The target was a KilA-N DNA-binding domain-containing protein from Spiribacter, possibly just one domain of it, with this sequence: MNPPGTALYRHRGVDVATLRQLDQWAAAPKGTAFRAFKRCQAGLVEERDFFVEPIDAPSDAAAAALIERLRADGRLYPSSHVAILLSRAACSRLQVMPGSDGR

The starting binder was a nanobody of 113 residues: DVQLVESGGGLVQPGGSLRLSCAASESIVRYNQLAWYRQGPGEQRELVAVILLFDDTEYADSVKGRFTISRDNAKNMVYLLMSNLRPEDTAVYYCNRYLRGPWGQGTQVTVSS

Modelled complex:
């Protein structure tokens, strides 16, 4: 299994991953990383620890290209309205572990 | 950078209510973390209330149940509705993106009997 660093995307000079990637890495059900994000978000700072890009109205051309790549690579759930893009450090803080047994 | 301008402060009696407003110089739709802070005389600035992604909110214990933070994206406004005001709520109130500077002038709230 590839380490997270080799599967990360680049956004605004930061290596990022999506919530779906975290669920996949943890072998966890859809929504596991999202609930962890909601639990942790008061400790996360937008544009430092994570970014939000509306999927239908990306902030610029680079964001739009990233969204298209994420979609093509299967990194976004079809039901998503926003792409939440987490830095490497934010991914670690969410503690979405392999095998959703709480590890 | 978005410029945020606070207003709506004033003198109010204990038990009174006041609504603070924060006007943004540009659309705030893309900013998912917005907050109110306050600084009393001789004190450090403290977080009062924050809106987080998906409109989740958190409040300082000292204001919980009395203050309500909200946003109106169409008007580019953030609000703080303050009820049952107490003398210890006396402070300059600031609006900003969560855990971000620089700070504006703020708006003075004075609760005095």
């Amino acid at each position: 299994m590839n380490p997270p660093g080799t599967a990360l995307y680049r956004h605004r000079g930061v290596d990022v991953a999506t919530l779906r990637q975290l669920d996949q890495w943890a072998a966890a059900p859809k929504g596991t990383a999202f609930r962890a994000f909601k639990r942790c978000q008061a400790g996360l700072v937008e544009e430092r620890d994570f970014f939000v890009e509306p999927i239908d109205a990306p902030s610029d051309a680079a964001a739009a290209a990233l969204i298209e790549r994420l979609r093509a690579d299967g990194r976004l759930y079809p039901s998503s309205h926003v792409a939440i893009l987490l830095s490497r450090a934010a991914c670690s803080r969410l503690q979405v572990m392999p095998g959703s047994d709480g590890r | 950078d978005v410029q945020l301008v606070e207003s709506g402060g004033g003198l109010v009696q204990p038990g009174g209510s006041l609504r603070l407003s924060c006007a943004a110089s540009e659309s705030i739709v893309r900013y998912n973390q917005l907050a109110w802070y306050r600084q009393g005389p001789g004190e450090q600035r403290e977080l009062v209330a924050v809106i987080l992604l998906f409109d989740d909110t958190e409040y300082a214990d000292s204001v919980k149940g009395r203050f309500t933070i909200s946003r109106d994206n169409a008007k580019n406004m953030v609000y703080l509705l303050m009820s049952n005001l107490r003398p210890e709520d006396t402070a300059v109130y600031y609006c900003n993106r969560y855990l971000r500077g620089p700070w504006g002038q703020g708006t003075q709230v004075t609760v005095s009997s």

The site on the target took in helical residues (Phe34, Phe37, Lys38, Gln41, Ala42 and Gly43), a loop from Leu44 to Glu47, and strand residues (Phe50, Val52 and Ile84). The nanobody met it with all three of its binding loops, CDR1, CDR2 and CDR3. We'll number each chain sequentially, without any antibody numbering scheme.

Every structure and outcome here is a model's prediction, and experiments might show something different. In each round, a script made one edit to the incumbent, the best design up to that point, and the two were compared.

## Round 1: Arg30His

We began in CDR1 with Arg30His. The binder's arginine only grazed the target's Glu46. With this edit, the predicted interaction was essentially undisturbed, so the starting design remained the incumbent.

Histidine grazed Glu46 in the same way, which suggests that a full positive charge was unnecessary here.

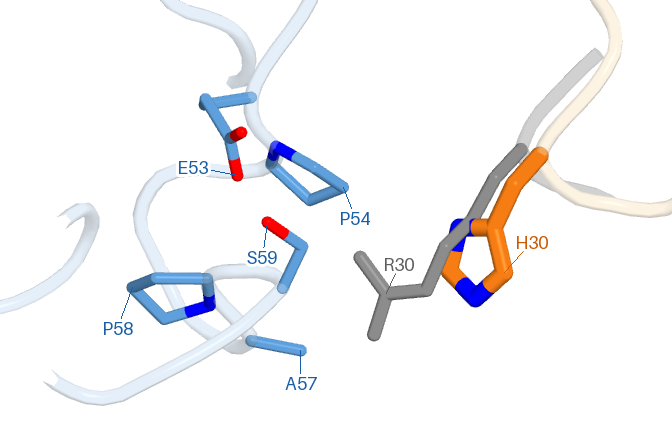
Arg30His, with the old side chain in gray, the new one in orange, and target residues Glu53, Pro54, Ala57, Pro58 and Ser59 in blue. Only one of the repeated predictions is pictured each time, with dashes for its possible hydrogen bonds; the text counts only contacts that most of the models share.

## Round 2: Arg30Val

Arg30Val put a small, branched hydrocarbon in place of that same lightly touching arginine. Think of it as a downgrade to predicted binding. It was not kept.

The model could not place this variant with confidence, and so faint an original contact hardly explains the loss. Since histidine was tolerated, the position may prefer a polar residue, or valine's branching may have disturbed the loop.

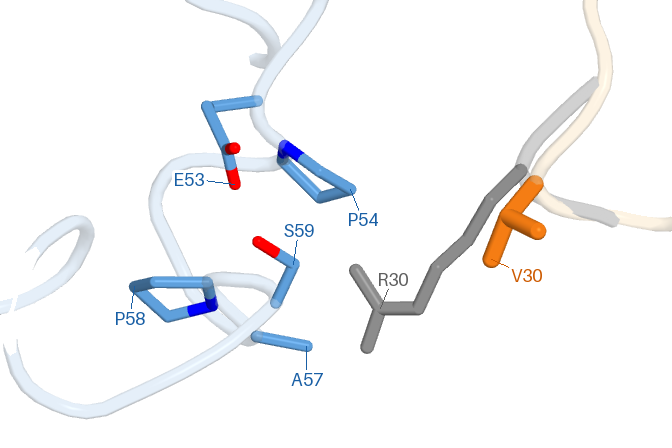
Arg30Val, shown with the target's Glu53, Pro54, Ala57, Pro58 and Ser59.

## Round 3: Tyr98Pro

In CDR3 came Tyr98Pro. The tyrosine rested against the target's Ala42 and hydrogen-bonded to its backbone. On evaluation, this binder was predicted to bind far more weakly than the incumbent, and was dropped.

No reliable complex emerged. Proline has no aromatic ring, cannot donate a hydrogen bond and restricts the backbone, and any of these could have been responsible.

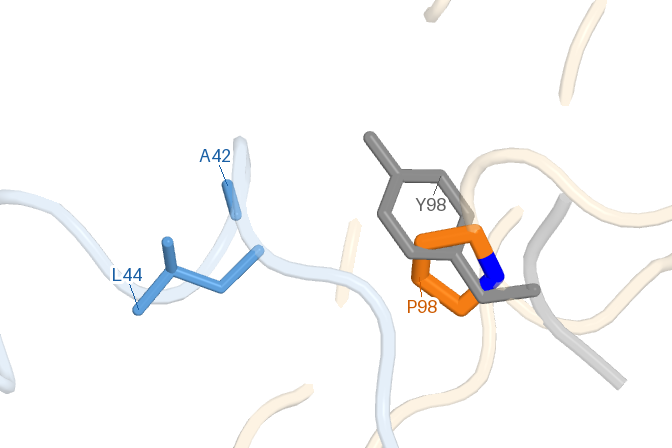
Tyr98Pro beside the target's Ala42 and Leu44.

## Round 4: Arg100Gly

Arg100Gly removed a CDR3 side chain altogether. The arginine formed a salt bridge with the target's Glu47 and a hydrogen bond to the backbone of Glu46. Due to this edit, the modelled interaction was severely undermined, and the incumbent stayed.

The variant's placement was uncertain. Glycine leaves nothing to face the target and makes a backbone more flexible, so we can't simply blame the lost charge.

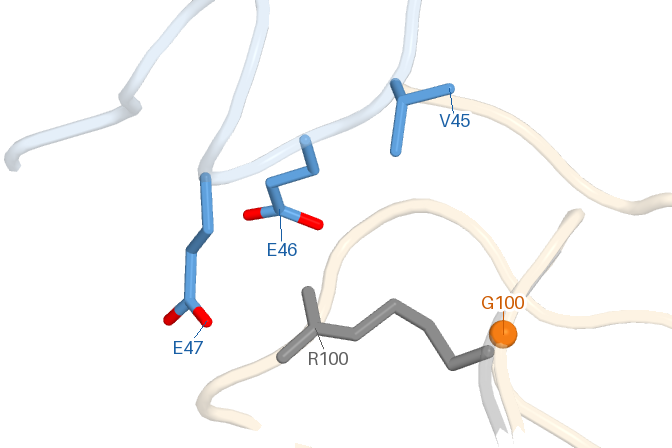
Arg100Gly with the target's Val45, Glu46 and Glu47.

## Round 5: Leu53Arg

Next was Leu53Arg, in CDR2. The leucine nestled against the target's Phe37, Val52 and Ile84, while its backbone hydrogen-bonded to Gln41. This one counted as a large downgrade to predicted binding and was discarded.

There was no dependable structure to inspect, but those hydrophobic neighbours suggest a reason. Burying arginine among them would strip water from its charge and offer little in return.

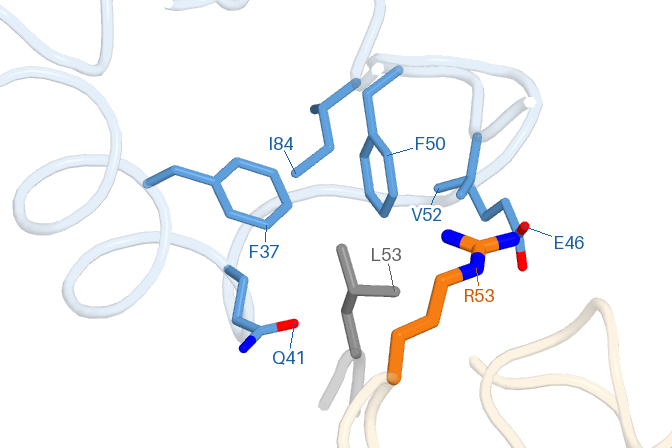
Leu53Arg, laid onto the earlier design's pose, with the target's Phe37, Gln41, Glu46, Phe50, Val52 and Ile84.

## Round 6: Asn32Phe

Back in CDR1, we had Asn32Phe. The asparagine hydrogen-bonded to the target's Glu46 through both side chain and backbone, and lay against Glu46 and Val52. The resulting binder was expected to bind more weakly than the incumbent, which kept its place.

The model found no convincing arrangement. A phenyl ring cannot replace the amide's hydrogen bond, and it may also have crowded the glutamate.

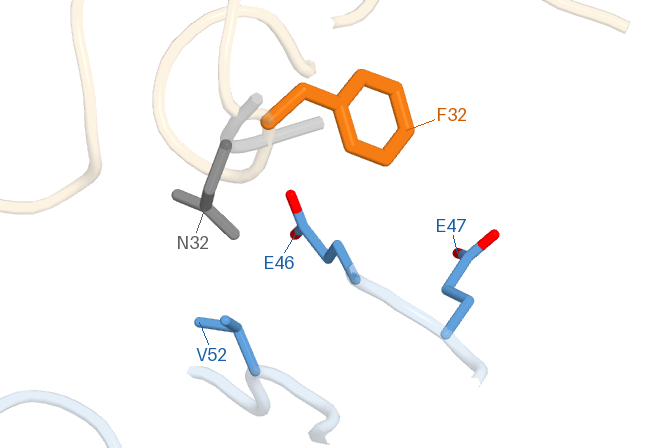
Asn32Phe near the target's Glu46, Glu47 and Val52.

## Round 7: Arg100His

Arg100His returned to the arginine that engaged the target's Glu47 and the backbone of Glu46. After this edit, the computed interaction was about as strong as before, and the incumbent was unchanged.

Histidine only brushed Val45, Glu46 and Glu47, so the salt bridge was apparently dispensable. Set beside the glycine result, this suggests that having a side chain here, perhaps to steady the loop, mattered more than the charge.

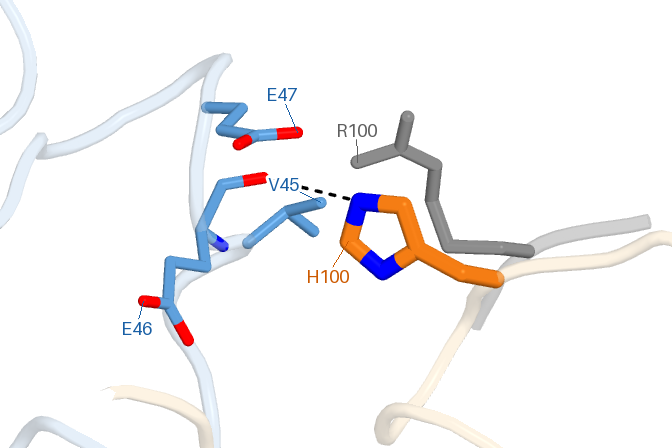
Arg100His alongside the target's Val45, Glu46 and Glu47.

## Round 8: Asn32Trp

Asn32Trp put the largest side chain where the asparagine had hydrogen-bonded to the target's Glu46 and touched Val52. Think of this edit as a step down in predicted binding. It was set aside.

As with phenylalanine, the complex could not be modelled confidently. Tryptophan does carry a hydrogen-bond donor, but on a bulky, rigid ring. Both results point to a preference for something compact and polar.

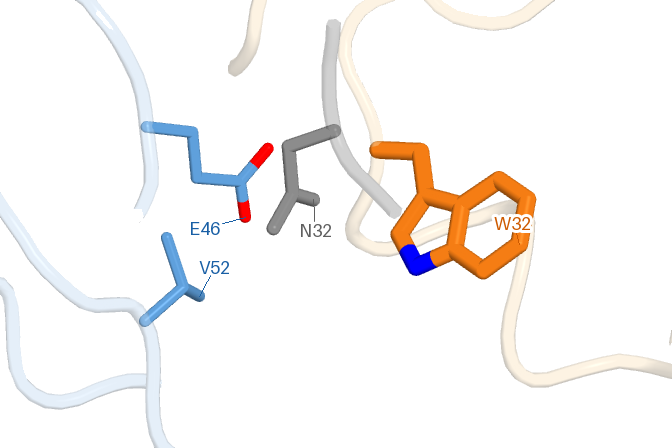
Asn32Trp with the target's Glu46 and Val52.

## Round 9: Leu52Trp

Leu52Trp enlarged a CDR2 residue that leaned on the target's Gln41 and Ala42. When evaluated, the variant was predicted to bind about as strongly as the incumbent, and did not replace it.

Tryptophan covered the same residues. Elsewhere, the binder's Arg100 gained contact with Val45, while its Gln33 and Asp56 lost their hydrogen bonds to Gln41. There seemed to be room for bulk, but no net reward for it.

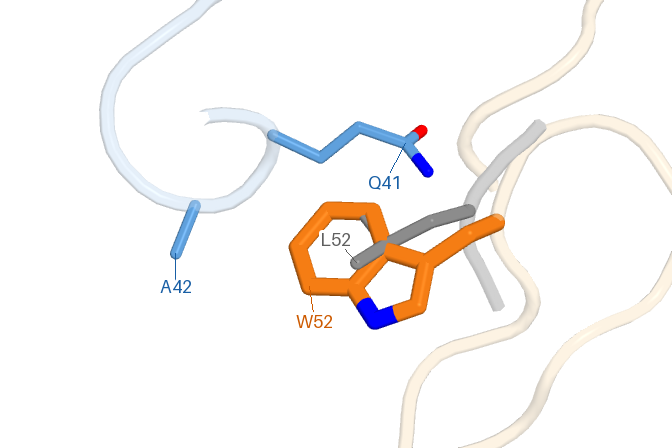
Leu52Trp against the target's Gln41 and Ala42.

## Round 10: Leu99Phe

In CDR3, Leu99Phe replaced a leucine whose only partner was the target's Val45. The edit left the predicted interaction roughly undisturbed, and we stayed with the starting design.

Phenylalanine also sat against Val45. The binder's Gln33 lost its hydrogen bond to the Gln41 backbone, and Arg97 lost its salt bridge to Glu46. The larger hydrophobic surface apparently bought nothing overall.

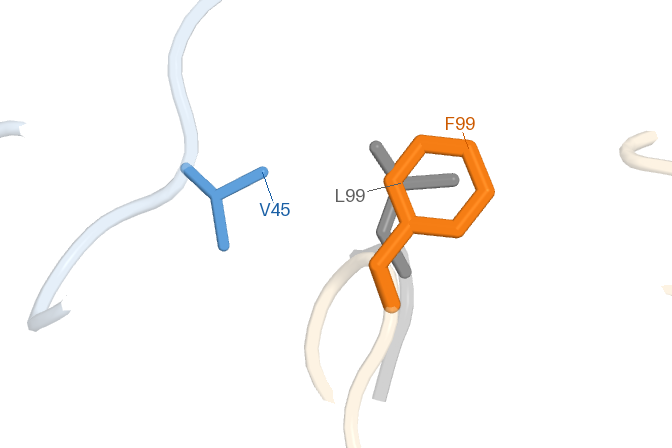
Leu99Phe next to the target's Val45.

## Round 11: Arg97Gln

Arg97Gln neutralized a CDR3 arginine that formed salt bridges with both Glu46 and Glu47 of the target. It amounted to a major downgrade in modelled binding and was not carried forward.

No trustworthy placement was found. Glutamine is polar, but shorter and uncharged, so it probably could not satisfy the adjacent carboxylates. Compare position 100, where histidine sufficed: similar-looking salt bridges need not matter equally.

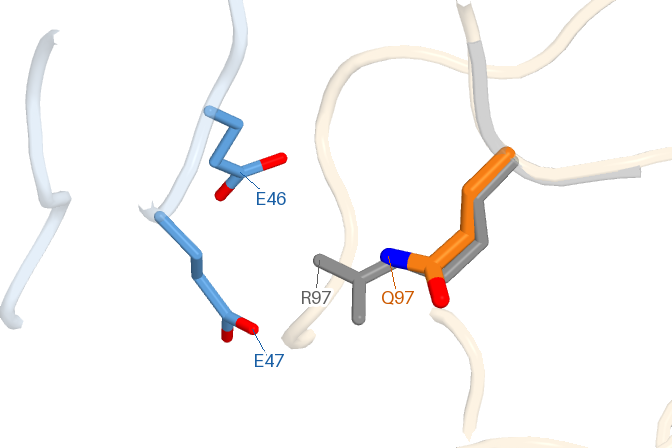
Arg97Gln facing the target's Glu46 and Glu47.

## Round 12: Leu99Arg

Leu99Arg put a charged side chain in place of the leucine resting on the target's Val45. This binder was predicted to bind more strongly than the incumbent, and it became the new incumbent.

Arginine kept the Val45 contact, presumably through its hydrocarbon stem. The binder's Gln33 gained contact with Val45 and gave up its hydrogen bond to the Gln41 backbone. No new salt bridge appeared. Since phenylalanine had been neutral, one plausible reason is a longer-range attraction between the added charge and the target's acidic loop.

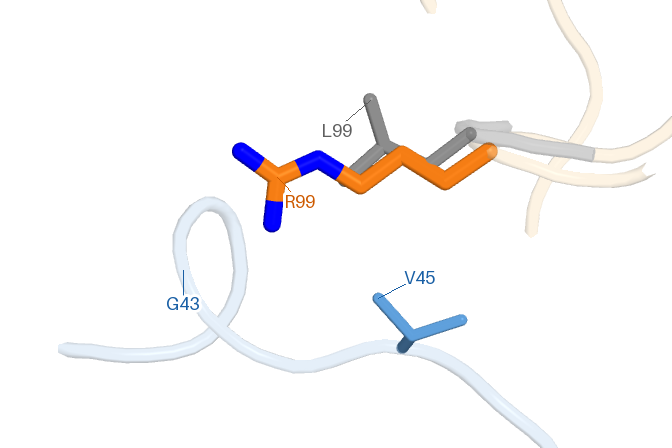
Leu99Arg with the target's Gly43 and Val45.

## Round 13: Leu52Ile

With Arg99 in place, Leu52Ile swapped the leucine against the target's Gln41 and Ala42 for its isomer. Due to this edit, the predicted interaction was badly undermined, and leucine was retained.

Isoleucine touched Gln41 but no longer Ala42. The binder's Gln33 also lost Val45, and its Phe54 lost Ile84. Tryptophan had been tolerated, so size is an unlikely explanation. Isoleucine branches right beside the backbone, unlike the other two, and that may have shifted CDR2.

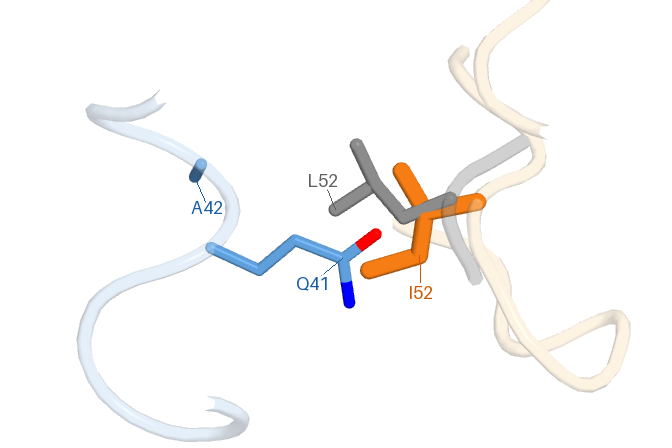
Leu52Ile beside the target's Gln41 and Ala42.

## Round 14: Asp56Lys

Asp56Lys reversed a charge in CDR2, where the aspartate formed a salt bridge with the target's Lys38. Think of it as an upgrade to predicted binding. The new incumbent carried both Lys56 and Arg99.

The salt bridge was gone, and the lysine only skimmed Gln41. The binder's Phe54 gained contact with Phe37 and lost Val82, while Gln33 lost Val45. These contacts don't clearly explain the gain. Exposed salt bridges often contribute little, and Phe54 may have settled into a better position.

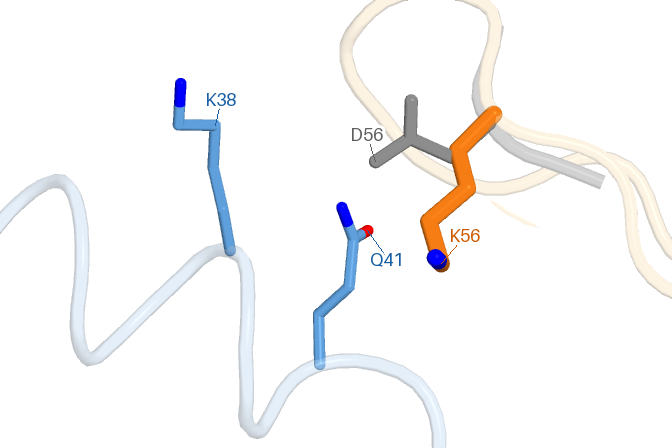
Asp56Lys near the target's Lys38 and Gln41.

## Round 15: Gln33Lys

Then came Gln33Lys in CDR1. The glutamine hydrogen-bonded to the target's backbone at Leu44 and Glu46, and lay against Glu46 and Phe50. Its own backbone also bonded to Glu46. Once evaluated, the variant was expected to bind far more weakly than the incumbent, and was dropped.

The model could not settle on a complex. Lysine might seem suited to an acidic loop, but it only donates hydrogen bonds, whereas an amide both donates and accepts. The target's backbone probably called for that precise fit.

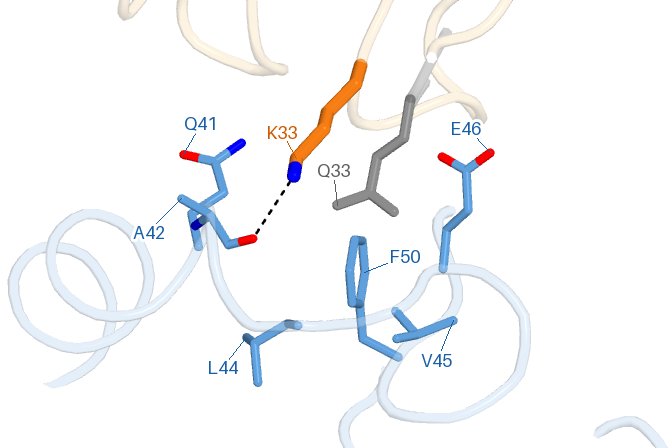
Gln33Lys among the target's Gln41, Ala42, Leu44, Val45, Glu46 and Phe50.

## Round 16: Gln33Trp

Gln33Trp put an aromatic ring in place of that glutamine, which touched the target's Phe50 and bonded to the Leu44 and Glu46 backbone. The edit sharply undermined the computed interaction, so the incumbent stood.

Again, the binder's position was unresolved. Any benefit from meeting Phe50 was probably outweighed by crowding and the loss of the amide's hydrogen bonds.

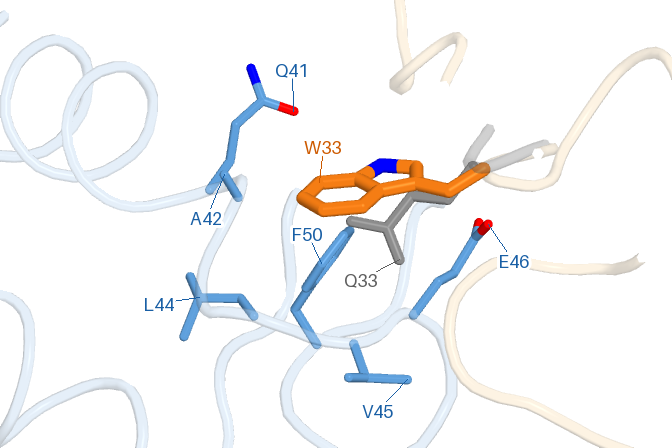
Gln33Trp, laid onto the earlier design's pose, with the target's Gln41, Ala42, Leu44, Val45, Glu46 and Phe50.

## Round 17: Phe54Arg

Phe54Arg changed a CDR2 ring that now lay against the target's Phe34, Phe37, Lys38 and Ile84. This was a steep downgrade to predicted binding, and phenylalanine stayed.

The variant yielded no credible arrangement. As at position 53, arginine would bring a charge onto a largely hydrophobic surface, and here Lys38 might repel it as well.

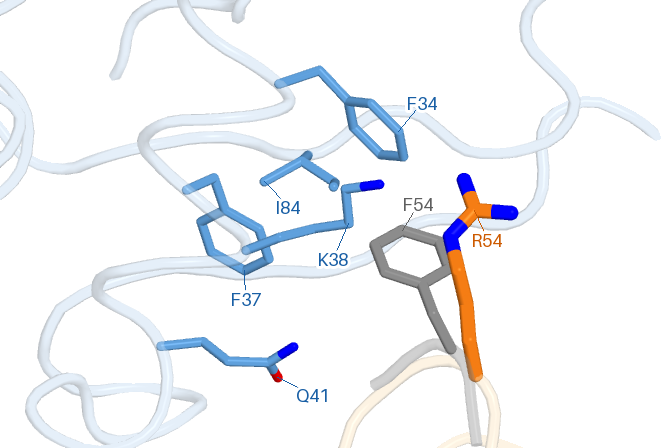
Phe54Arg, laid onto the earlier design's pose, with the target's Phe34, Phe37, Lys38, Gln41 and Ile84.

## Round 18: Leu53Val

Leu53Val shortened the leucine that sat against the target's Phe37, Val52 and Ile84. This binder was predicted to bind about as strongly as the incumbent, which was therefore kept.

Valine held on to Phe37, Val52 and the backbone hydrogen bond to Gln41, and traded Ile84 for Phe50. The binder's Phe54 regained Val82. Taken with the arginine result, this suggests that hydrophobic character mattered more than exact shape.

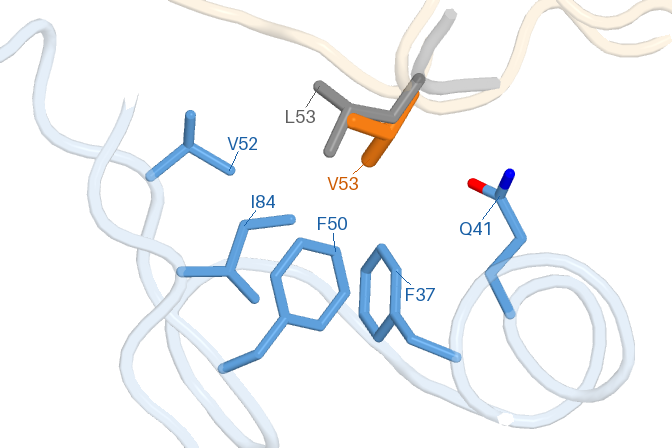
Leu53Val with the target's Phe37, Gln41, Phe50, Val52 and Ile84.

## Round 19: Gln33Asn

Gln33Asn shortened by one carbon the side chain that hydrogen-bonded to the target's backbone at Leu44 and Glu46. Due to this edit, the modelled interaction was greatly weakened, and the incumbent remained.

The model gave no reliable placement. The amide was still there but probably fell short of its partners. Together with lysine and tryptophan, this suggests that the position needed both glutamine's chemistry and its reach.

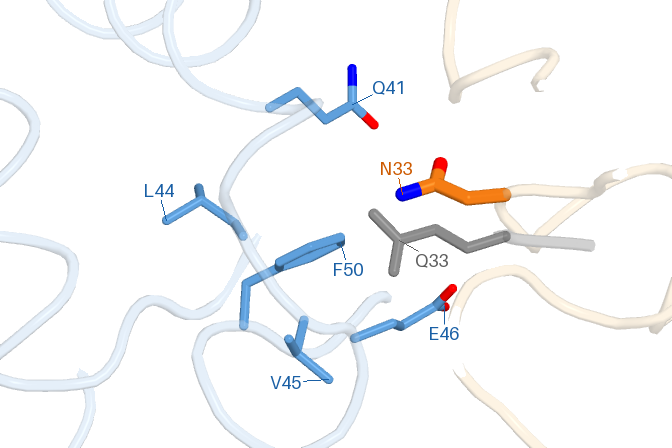
Gln33Asn beside the target's Gln41, Leu44, Val45, Glu46 and Phe50.

## The final design

The best design overall came from round 14 and carried Leu99Arg and Asp56Lys. It was predicted to bind far better than the starting nanobody, although its interface was modelled with only moderate confidence.

Its sequence was: DVQLVESGGGLVQPGGSLRLSCAASESIVRYNQLAWYRQGPGEQRELVAVILLFDKTEYADSVKGRFTISRDNAKNMVYLLMSNLRPEDTAVYYCNRYRRGPWGQGTQVTVSS

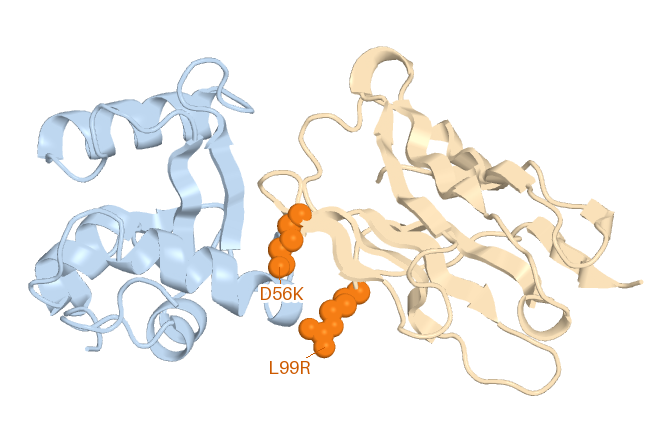
The whole final complex, with the target in pale blue, the binder in pale orange, and the side chains that differ from the start as orange spheres.

So what does this target want from a binder? At its loop from Leu44 to Glu47, the predictions favored well-fitted polar partners: glutamine at binder position 33 for the backbone, a compact asparagine at 32 for Glu46, and arginine at 97 for both glutamates. On the hydrophobic patch around Phe34, Phe37, Val52 and Ile84, they favored leucine or valine at binder position 53 and phenylalanine at 54. By the target's Ala42, they favored keeping Tyr98, with leucine or tryptophan at binder position 52.

The predicted gains came at the edges, from arginine at 99 and lysine at 56, while histidine could stand in for arginine at 30 or 100. Positive charge was not welcome everywhere, though. The predictions argued against arginine on the hydrophobic patch, and against lysine, tryptophan or even asparagine at 33. They also disfavored large rings at 32, valine at 30, isoleucine at 52, glutamine at 97, proline at 98 and glycine at 100.